Student: One aspartate stands out on this target's loops: a negative charge close to a leucine and a proline, where a binder could add a hydrogen bond to greasy packing. The target is a histidine kinase from Alphaproteobacteria, perhaps only one domain of it.
Target sequence: MAISDMIADSIVAAVISDPRLPDNPIIECNAAFEALTGYTREEVIGRNCRFLTGAGTEPQLMETLRAGIRERRPVMVEILNYRKDGHPFRNAVMVAPIFDSEGELLYFLGSQMQIPDGPDESRAAAARVKVEGLSPRQRTVLLAMAKGQLNKQIAHALGVSERTVKMHRAAMLRALGAQTTADAVRLAIEAGF
Starting nanobody sequence: QVQLVEYGGGSVQAGGYLRLSCVASGSTFPILYMGWYRQAPGKERELVASIFINGRTNYADSVKGRFTISRDNAKNTVYLQMNSLKPEDTAVYYCAAYESTPNGKLYWGQGTQVTVSS

Here is the predicted structure of the unmutated complex.
């Protein structure tokens, strides 16, 4: 499975960055990211996501994102970012690590969603309802994905084949109404997992 | 499988210059990133300069203003122009290339010695 499949063809903006390269640059983004930010893929490749920041961006929220990346854990903030043309937007940013089977960090998965200014508990509540509606097996798979595990690792942990994991992932995505791995991970993080 | 060959290493006196080049061959996917790293005896390998396929560059603070990285995408070749060389620049210089395969693949050259005398 190509790494780009984690974000492809979703209406939710997403990127993949590679922390093994200097300054954790973006190596892939989807069409929704281009539409949201106004930057083309060619302009984005090789840049760290901080390029979306500007004069009004909250320093404490930037530090929250940096801490999550440094500690290799999922993190979400609602931060002020700027489109290429300079227009500000409130960005519900999720960043989550992806590890190989030996526990080494491979990628960060990033998701971006424009939201209205100000705090809103309704997204978290809606996400919780969706996650709580999953079967026990579906929830187990989702939580493993949210911890950055890929199909092989999940299969090993559950004592099943990768084919079986793919079936559970497909069913879980349908149950959540999620299009991609990134969308499902975002919901898990929004729900508080 | 990508192979990297470095050229242009050697000995020079402080204040001098050298130009390194590295040719990547055997790629079946775009070479998204190319870079120069160096390792002095007893030290860890460190980034010197890097360049993405779109021309975006990055430099270590210790070489900014003295070194210039460039690439020729048609030839899959990266260059490092090293000016105002200092004894502290003495190291083995390694070429690195990131092939944009589905899982990302980073390749390394065998290295070329650069020695800067006082």
């Amino acid at each position: 499975m190509a790494i780009s499949d984690m974000i492809a063809d979703s209406i939710v903006a997403a990127v993949i960055s590679d922390p093994r390269l200097p300054d954790n640059p973006i190596i892939e983004c989807n069409a929704a990211f281009e539409a949201l930010t106004g930057y083309t893929r060619e302009e984005v490749i090789g840049r760290n996501c901080r390029f979306l920041t500007g004069a009004g961006t909250e320093p404490q929220l930037m530090e929250t994102l940096r801490a999550g990346i440094r500690e290799r854990r999922p993190v979400m903030v609602e931060i002020l970012n700027y489109r290429k043309d300079g227009h500000p937007f409130r960005n519900a940013v999720m960043v989550a690590p992806i590890f190989d089977s030996e526990g080494e960090l491979l990628y960060f998965l990033g998701s971006q969603m424009q939201i209205p200014d100000g705090p809103d508990e309704s997204r978290a509540a809606a996400a919780r309802v969706k996650v709580e509606g999953l079967s026990p097996r579906q929830r187990t798979v989702l939580l493993a994905m949210a911890k950055g595990q890929l199909n092989k690792q999940i299969a090993h942990a559950l004592g099943v084949s990768e084919r079986t994991v793919k079936m559970h992932r497909a069913a879980m995505l349908r149950a959540l109404g999620a299009q991609t791995t990134a969308d499902a991970v975002r919901l898990a993080i929004e729900a508080g997992f | 499988q990508v192979q990297l060959v470095e050229y242009g290493g050697g000995s020079v006196q402080a204040g001098g210059y050298l130009r390194l080049s590295c040719v990547a061959s055997g790629s079946t996917f775009p070479i998204l990133y190319m870079g120069w790293y160096r390792q002095a005896p007893g030290k860890e390998r460190e980034l010197v300069a890097s360049i993405f396929i779109n021309g975006r560059t990055n430099y270590a603070d210790s070489v900014k203003g003295r070194f210039t990285i460039s690439r020729d995408n048609a030839k899959n070749t990266v260059y490092l122009q090293m000016n105002s060389l200092k004894p502290e620049d003495t190291a083995v210089y390694y070429c690195a290339a990131y092939e944009s395969t589905p899982n990302g693949k980073l390749y390394w050259g065998q290295g070329t010695q650069v020695t800067v005398s006082s």
Which aspartate is it, and how does the nanobody sit around it?

Tutor: It is D18, counting straight along the chain, as we do for the binder too. The nanobody's Y98, in CDR3, hydrogen-bonds to D18 and packs on D18 and L21. Nearby, binder residues Y33 (CDR1) and L47 (framework) cover the target's P22, and Y33 also reaches L21. L32 (CDR1) packs on I27. In CDR2, F52 packs on L21, P25 and G46, the N54 side chain hydrogen-bonds to the backbone of E42 and I45, and R56 bonds to the backbone of E43 while packing on G46 and R47. In CDR3, P102 rests on A2, and N103's backbone bonds to Y107. All of this, like the effect of every change, is inferred from how a structure prediction model judges the interface, not measured. Whether any of these designs really binds is unknown.

Student: Does the mutant L32Y/Y98P/N103G/G104M damage binding to the target? The first change is in CDR1, the rest in CDR3.

Tutor: It does; predicted binding suffers, and the starting design remains the best design so far. L32 covers I27, Y98 holds D18 and L21, N103's backbone bonds to Y107, and G104 only grazes Y107. The model places none of the replacements reliably, so their contacts can't be read. Proline has no hydroxyl to offer D18, which may contribute, but four changes came together and none can be singled out.

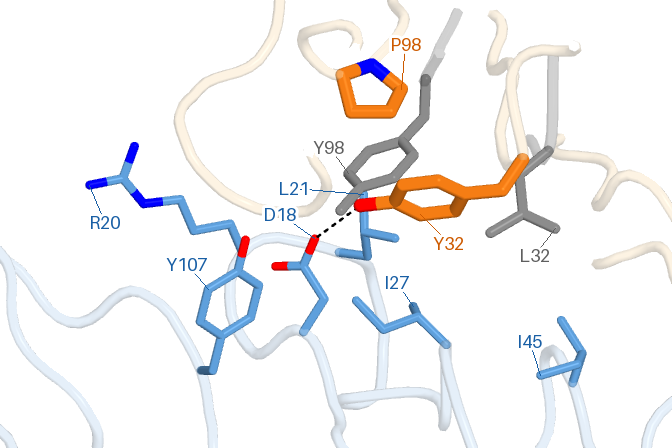
Close-up of Y98P and L32Y, with old side chains gray, new ones orange and target residues, among them D18, L21 and I27, blue. In every panel, a dashed line is a polar contact in that particular model; the text follows the consensus of the predictions, so the two can differ.

Student: Does R56W/P102G weaken or strengthen the binder's predicted grip? One change is in CDR2, the other in CDR3.

Tutor: It weakens it, so the starting design stays. R56 bonds to E43's backbone and packs on G46 and R47, and P102 packs on A2. Neither W56 nor G102 gets a dependable placement. Tryptophan can't replace arginine's charged hydrogen-bonding group, and glycine has no side chain to rest on A2; either loss could matter, and the pair doesn't separate them.

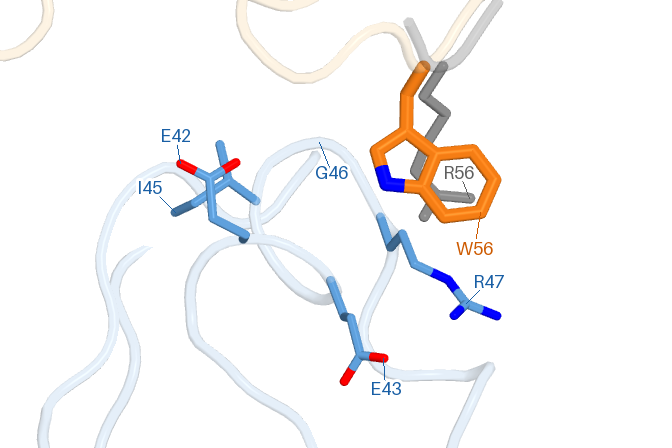
Close-up of R56W, with target residues E42, E43, I45, G46 and R47.

Student: L32M/F52M/R56E/N103M: good idea or bad idea for binding? It touches all three CDRs.

Tutor: Bad idea; predicted binding drops, and the starting design is kept. The old residues pack on I27 (L32), on L21, P25 and G46 (F52), and on G46 and R47 (R56), while N103's backbone bonds to Y107. The model finds no trustworthy position for the new side chains. Swapping F52's flat ring for a flexible methionine may cost packing, but with four changes at once that is only a possibility.

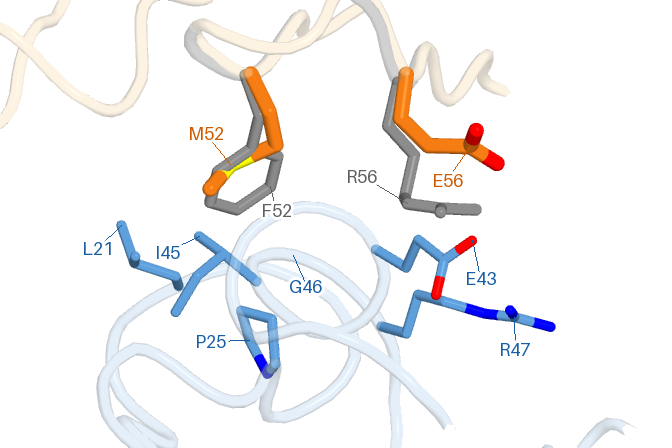
Close-up of R56E and F52M, the mutant laid onto the earlier design's pose, with target residues L21, P25, E43, G46 and R47.

Student: True or false: with F52Y/R56Y/Y98K/N103Y, the binder no longer binds as well as the best design so far? Two changes are in CDR2, two in CDR3.

Tutor: True; it is predicted to bind less well, so the starting design stands. F52, R56, Y98 and N103 make the contacts already described, and none of their replacements is modelled with confidence. Lysine's positive charge could attract D18, but it gives up the aromatic ring that packs on L21. That may be part of the loss; the other three changes may be too.

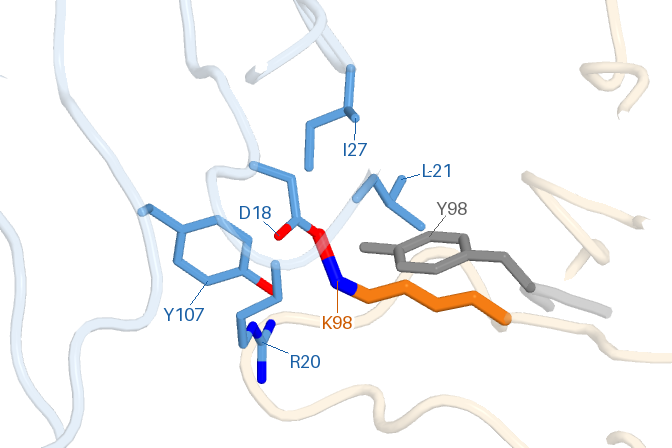
Close-up of Y98K, with target residues D18, R20, L21, I27 and Y107.

Student: Would R56Y alone, in CDR2, be preferred over the best design so far?

Tutor: Yes, it is predicted to bind better, and it becomes the best design so far. R56 bonds to E43's backbone and packs on G46 and R47, but its positive charge lies close to R47's. Y56 loses that bond and keeps the packing on G46 and R47. Elsewhere, the binder's L106 gains packing on L21, while L32 lets go of I27. Removing the clash of like charges is a plausible reason for the gain.

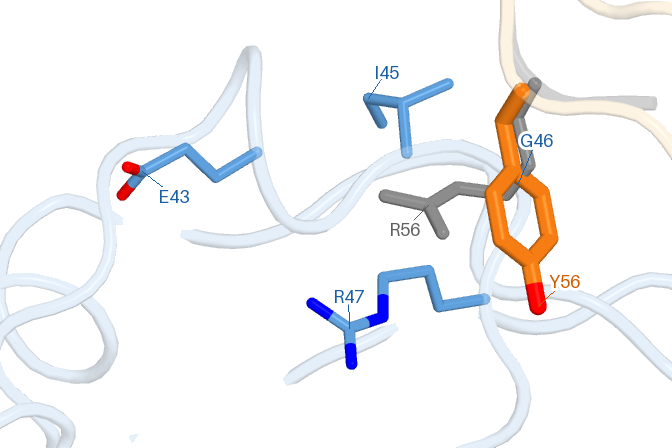
Close-up of R56Y, with target residues E43, I45, G46 and R47.

Student: On that R56Y design, does Y33R/F52I damage binding? Y33 is in CDR1 and F52 in CDR2.

Tutor: It does; predicted binding suffers badly, and the R56Y design stays. Y33 packs on L21 and P22, F52 on P25 and G46. Neither replacement settles into a reliable pose. Both changes remove an aromatic ring from a greasy patch, and arginine adds charge there, which probably suits it poorly. The two effects can't be told apart.

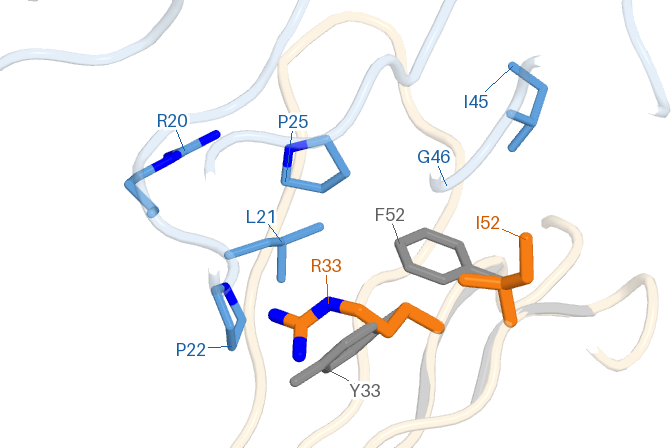
Close-up of Y33R and F52I, the mutant laid onto the earlier design's pose, with target residues L21, P22, P25 and G46.

Student: Does G104V, in CDR3, weaken or strengthen the predicted grip?

Tutor: It weakens it greatly, so the R56Y design is kept. G104's backbone bonds to the target's R20, and the model gives V104 no dependable position. This is a single change, so the loss belongs to it. Valine's bulk, where glycine has no side chain, may disturb that backbone contact.

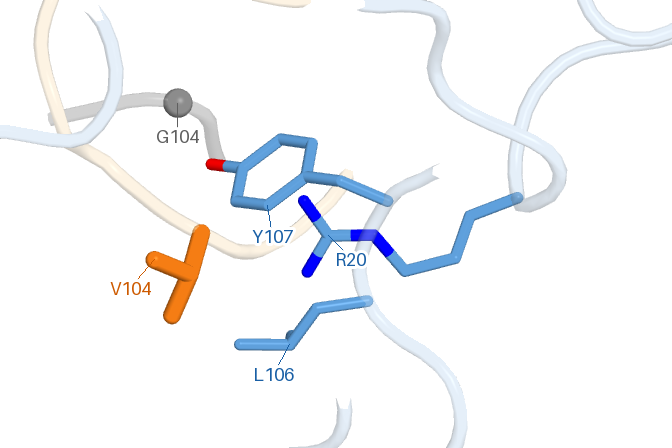
Close-up of G104V, the mutant laid onto the earlier design's pose, with target residues R20, L106 and Y107.

Student: P102G on its own, in CDR3: good idea or bad idea?

Tutor: Bad idea; predicted binding drops sharply, and the R56Y design stays. P102 has no lasting target contact in this design, and G102 can't be placed with confidence, so the contacts don't explain the result. Glycine is more flexible than proline, which might loosen the loop.

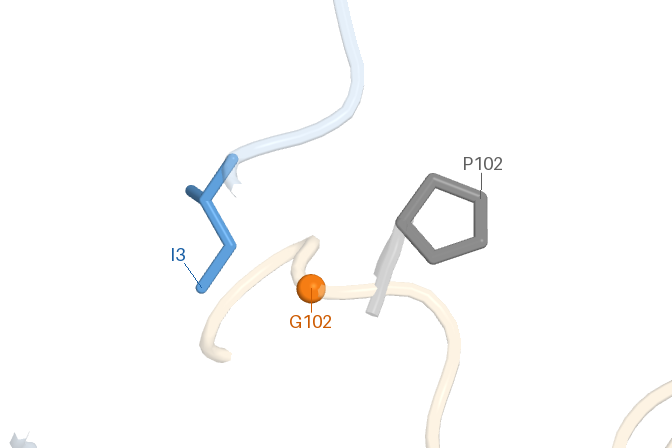
Close-up of P102G, with target residue I3.

Student: True or false: with S100W/P102G, both in CDR3, the binder no longer binds as well as the best design so far?

Tutor: False; it is predicted to bind far better, and both changes join R56Y in the new best design so far. S100 and P102 have no steady target contacts. W100 packs on I3, S4, I27, E28 and Y107, and G102 forms backbone-to-backbone hydrogen bonds with I3 and S4. L106 loses its packing on L21. The large aromatic surface of tryptophan probably helps, but S100W is not tried alone. Since P102G alone does badly, the glycine seems to pay off only in company.

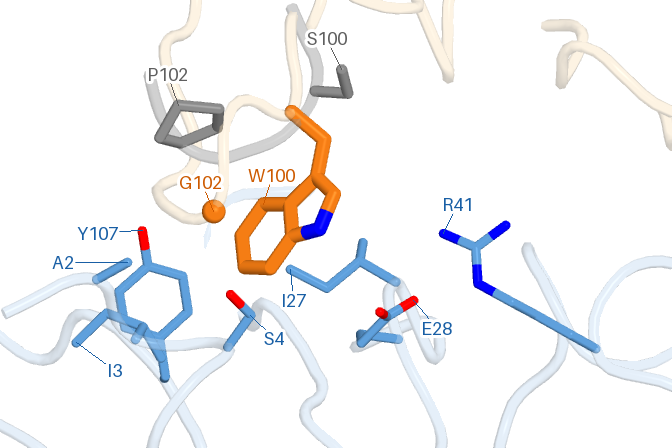
Close-up of S100W and P102G, with target residues A2, I3, S4, I27, E28, R41 and Y107.

Student: Would G104M/L106I, again in CDR3, be preferred over that design?

Tutor: No; the best design so far is predicted to bind far better and stays. G104's backbone bonds to R20 and Y107; M104 packs on I27 but keeps only the Y107 bond. L106 lightly touches L21, and I106 has no steady contact. N103's side chain gains a bond to I3's backbone, yet Y98 loses D18 and W100 loses I3. Methionine's bulk may push the loop out of place, though L106I could share the blame.

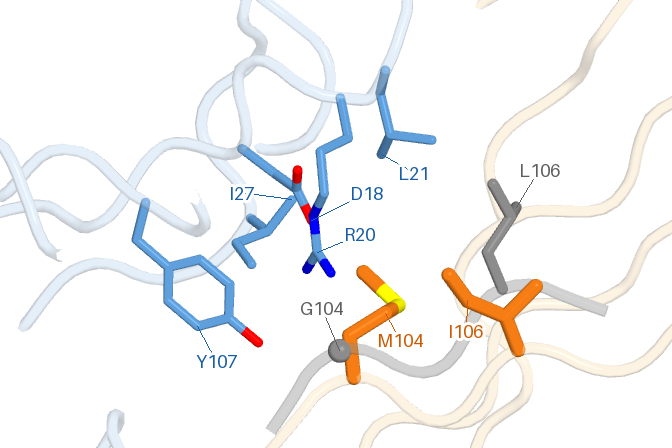
Close-up of G104M and L106I, with target residues D18, R20, L21, I27 and Y107.

Student: Does L106A alone damage binding?

Tutor: It does; predicted binding suffers heavily, and the best design so far is unchanged. L106, late in CDR3, makes only light contact with L21, and A106 isn't placed reliably. So slight a contact hardly explains so large a loss. Alanine's smaller greasy side chain may leave the loop less well supported.

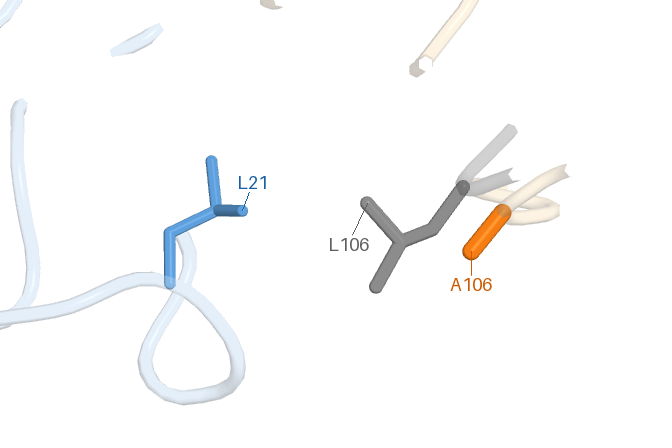
Close-up of L106A, with target residue L21.

Student: Does Y56F/G102P weaken or strengthen the predicted grip? One change is in CDR2, the other in CDR3.

Tutor: It weakens it greatly, so the best design so far holds. F56 packs on G46 and R47 just as Y56 does. P102 loses the backbone bonds to I3 and S4 and makes one to Y107 instead. N103's backbone gains bonds to R20 and Y107, but Y98 loses I27, and W100 loses S4 and I27. Proline lacks the backbone N-H that glycine has, a likely handicap here, though Y56F isn't cleared.

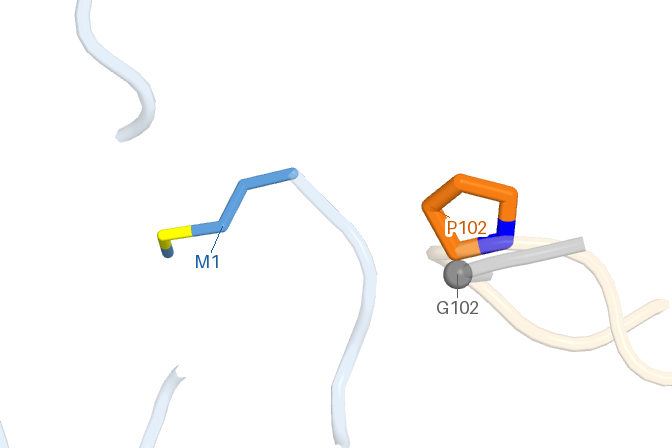
Close-up of G102P, the old binder laid onto the new pose, with target residue M1.

Student: Y56I/Y98V/G102E/G104S: good idea or bad idea? The first is in CDR2, the others in CDR3.

Tutor: Bad idea; predicted binding falls steeply, and the best design so far stays. Y56 packs on G46 and R47; Y98 bonds to D18 and packs on D18, L21 and I27; G102 and G104 make backbone bonds, to I3 and S4 and to R20 and Y107. No replacement is modelled confidently. Valine can't hydrogen-bond to D18 through its side chain, one possible cause among four.

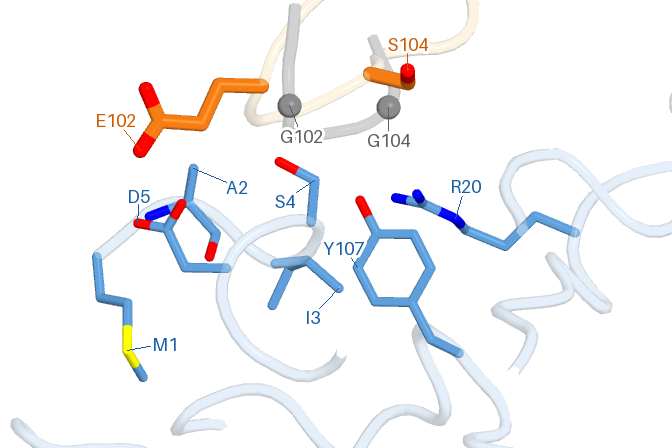
Close-up of G102E and G104S, the mutant laid onto the earlier design's pose, with target residues M1, I3, S4, R20 and Y107.

Student: True or false: with G102R alone, the binder no longer binds as well?

Tutor: True; it is predicted to bind far less well, and G102 is retained. R102 packs on M1 and I3 and makes a backbone bond to Y107, but the backbone bonds to I3 and S4 are gone. W100 gains R41 while losing I3 and S4, and Y98 loses I27. Arginine's long side chain probably needs room that only glycine leaves free.

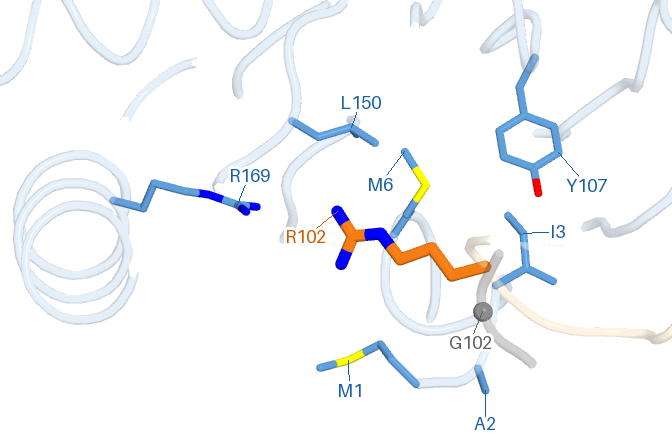
Close-up of G102R, the old binder laid onto the new pose, with target residues M1, I3, M6, Y107, L150 and R169.

Student: Would Y56W/N58S/T101S/K105V be preferred? The first two are in CDR2, the others in CDR3.

Tutor: Yes, it is predicted to bind better, and all four changes carry forward. W56 packs on R47 but no longer on G46. Positions 58, 101 and 105 have no steady target contact before or after. N103's side chain gains a bond to I3's backbone and L106 packs on L21, while W100 gives up I3. Tryptophan's broad ring suits packing against R47, but the contacts don't show which change brings the gain.

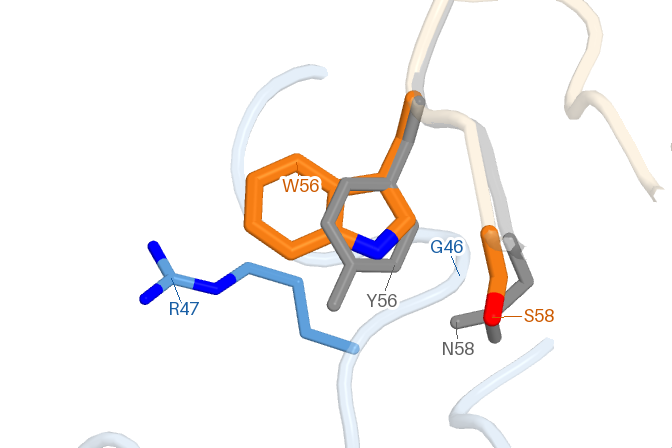
Close-up of Y56W and N58S, with target residues G46 and R47.

Student: On this newest design, does F52V/N54W, in CDR2, damage binding?

Tutor: It does; predicted binding suffers badly, and the best design so far stays. F52 packs on L21, P25 and G46, and N54's side chain bonds to the backbone of E42 and I45. Neither replacement has a dependable pose. Valine offers less surface, and tryptophan lacks asparagine's amide; either could hurt.

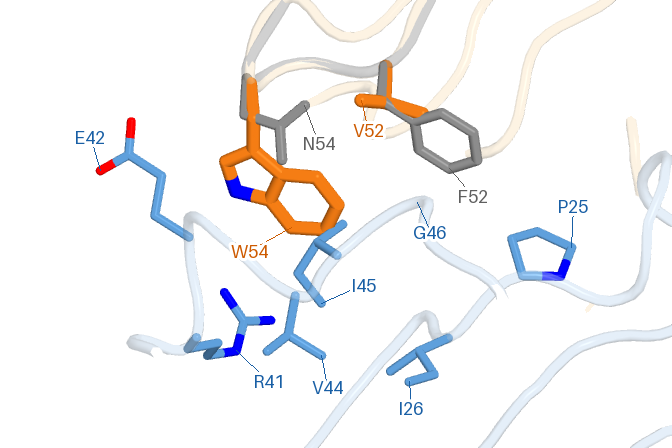
Close-up of N54W and F52V, the mutant laid onto the earlier design's pose, with target residues P25, E42, I45 and G46.

Student: Does Y98R/W100Y/N103D/G104D, all in CDR3, weaken or strengthen the predicted grip?

Tutor: It weakens it greatly, so nothing is carried forward. Y98 holds D18, L21 and I27; W100 packs on S4, I27, E28 and Y107 and bonds to E28; N103's side chain bonds to I3's backbone; G104's backbone bonds to R20 and Y107. None of the new residues is placed reliably. Tyrosine is smaller than tryptophan and may cover less, but the four changes can't be separated.

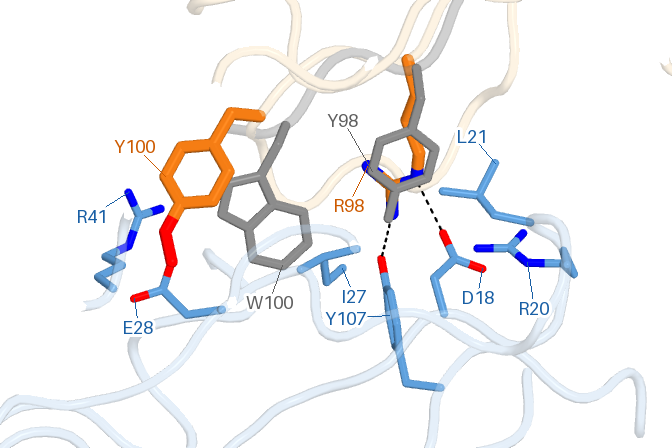
Close-up of Y98R and W100Y, with target residues D18, L21, I27, E28 and Y107.

Student: Y33R/F52L/Y98K/G102V: good idea or bad idea? It spans all three CDRs.

Tutor: Bad idea; predicted binding drops sharply, and the best design so far is kept. Y33 packs on L21 and P22, F52 on L21, P25 and G46, and Y98 on D18, L21 and I27, while G102 pairs with the backbone of I3 and S4. The model is unsure of all four replacements. Three aromatic rings leave the greasy patch around L21, a probable but unproven cause.

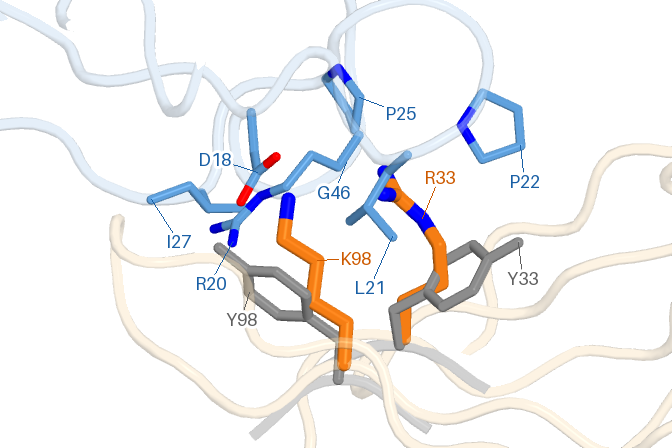
Close-up of Y98K and Y33R, the mutant laid onto the earlier design's pose, with target residues D18, L21, P22 and I27.

Student: Which design ends up the overall best?

Tutor: The one carrying R56W, N58S, S100W, T101S, P102G and K105V, predicted to bind far better than the start.
Final nanobody sequence: QVQLVEYGGGSVQAGGYLRLSCVASGSTFPILYMGWYRQAPGKERELVASIFINGWTSYADSVKGRFTISRDNAKNTVYLQMNSLKPEDTAVYYCAAYEWSGNGVLYWGQGTQVTVSS

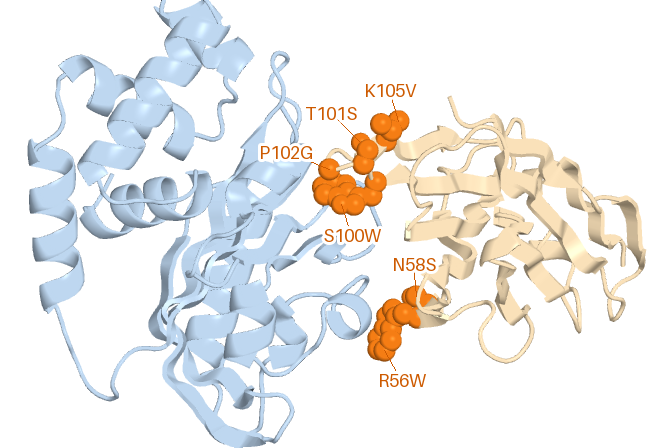
The whole final complex, target pale blue and binder pale orange, with the side chains that differ from the start as orange spheres.

Student: So what does this target want from a binder?

Tutor: The predictions favor aromatic side chains over the greasy patch. Y33 and F52 cover L21, P22, P25 and G46, and Y98 adds a hydrogen bond to D18. Every replacement tried at these three positions does worse, though always alongside other changes. At 56, beside R47, an uncharged aromatic looks best: tyrosine beats arginine on its own, and tryptophan appears in the final design. At 100, tryptophan reaches the strand residues I27, E28 and Y107, provided 102 is glycine, the only pairing that has worked.

Keep 102 and 104 as glycines in this final setting, since their backbones bond to the target; G102R and G104V each fail alone. Keep L106, because alanine alone costs a lot. N54 and N103 favor a side chain that can bond to target backbone, though their replacements are never tested singly. Avoid placing positive charge next to R47, bulk at the two glycines, or P102G without W100.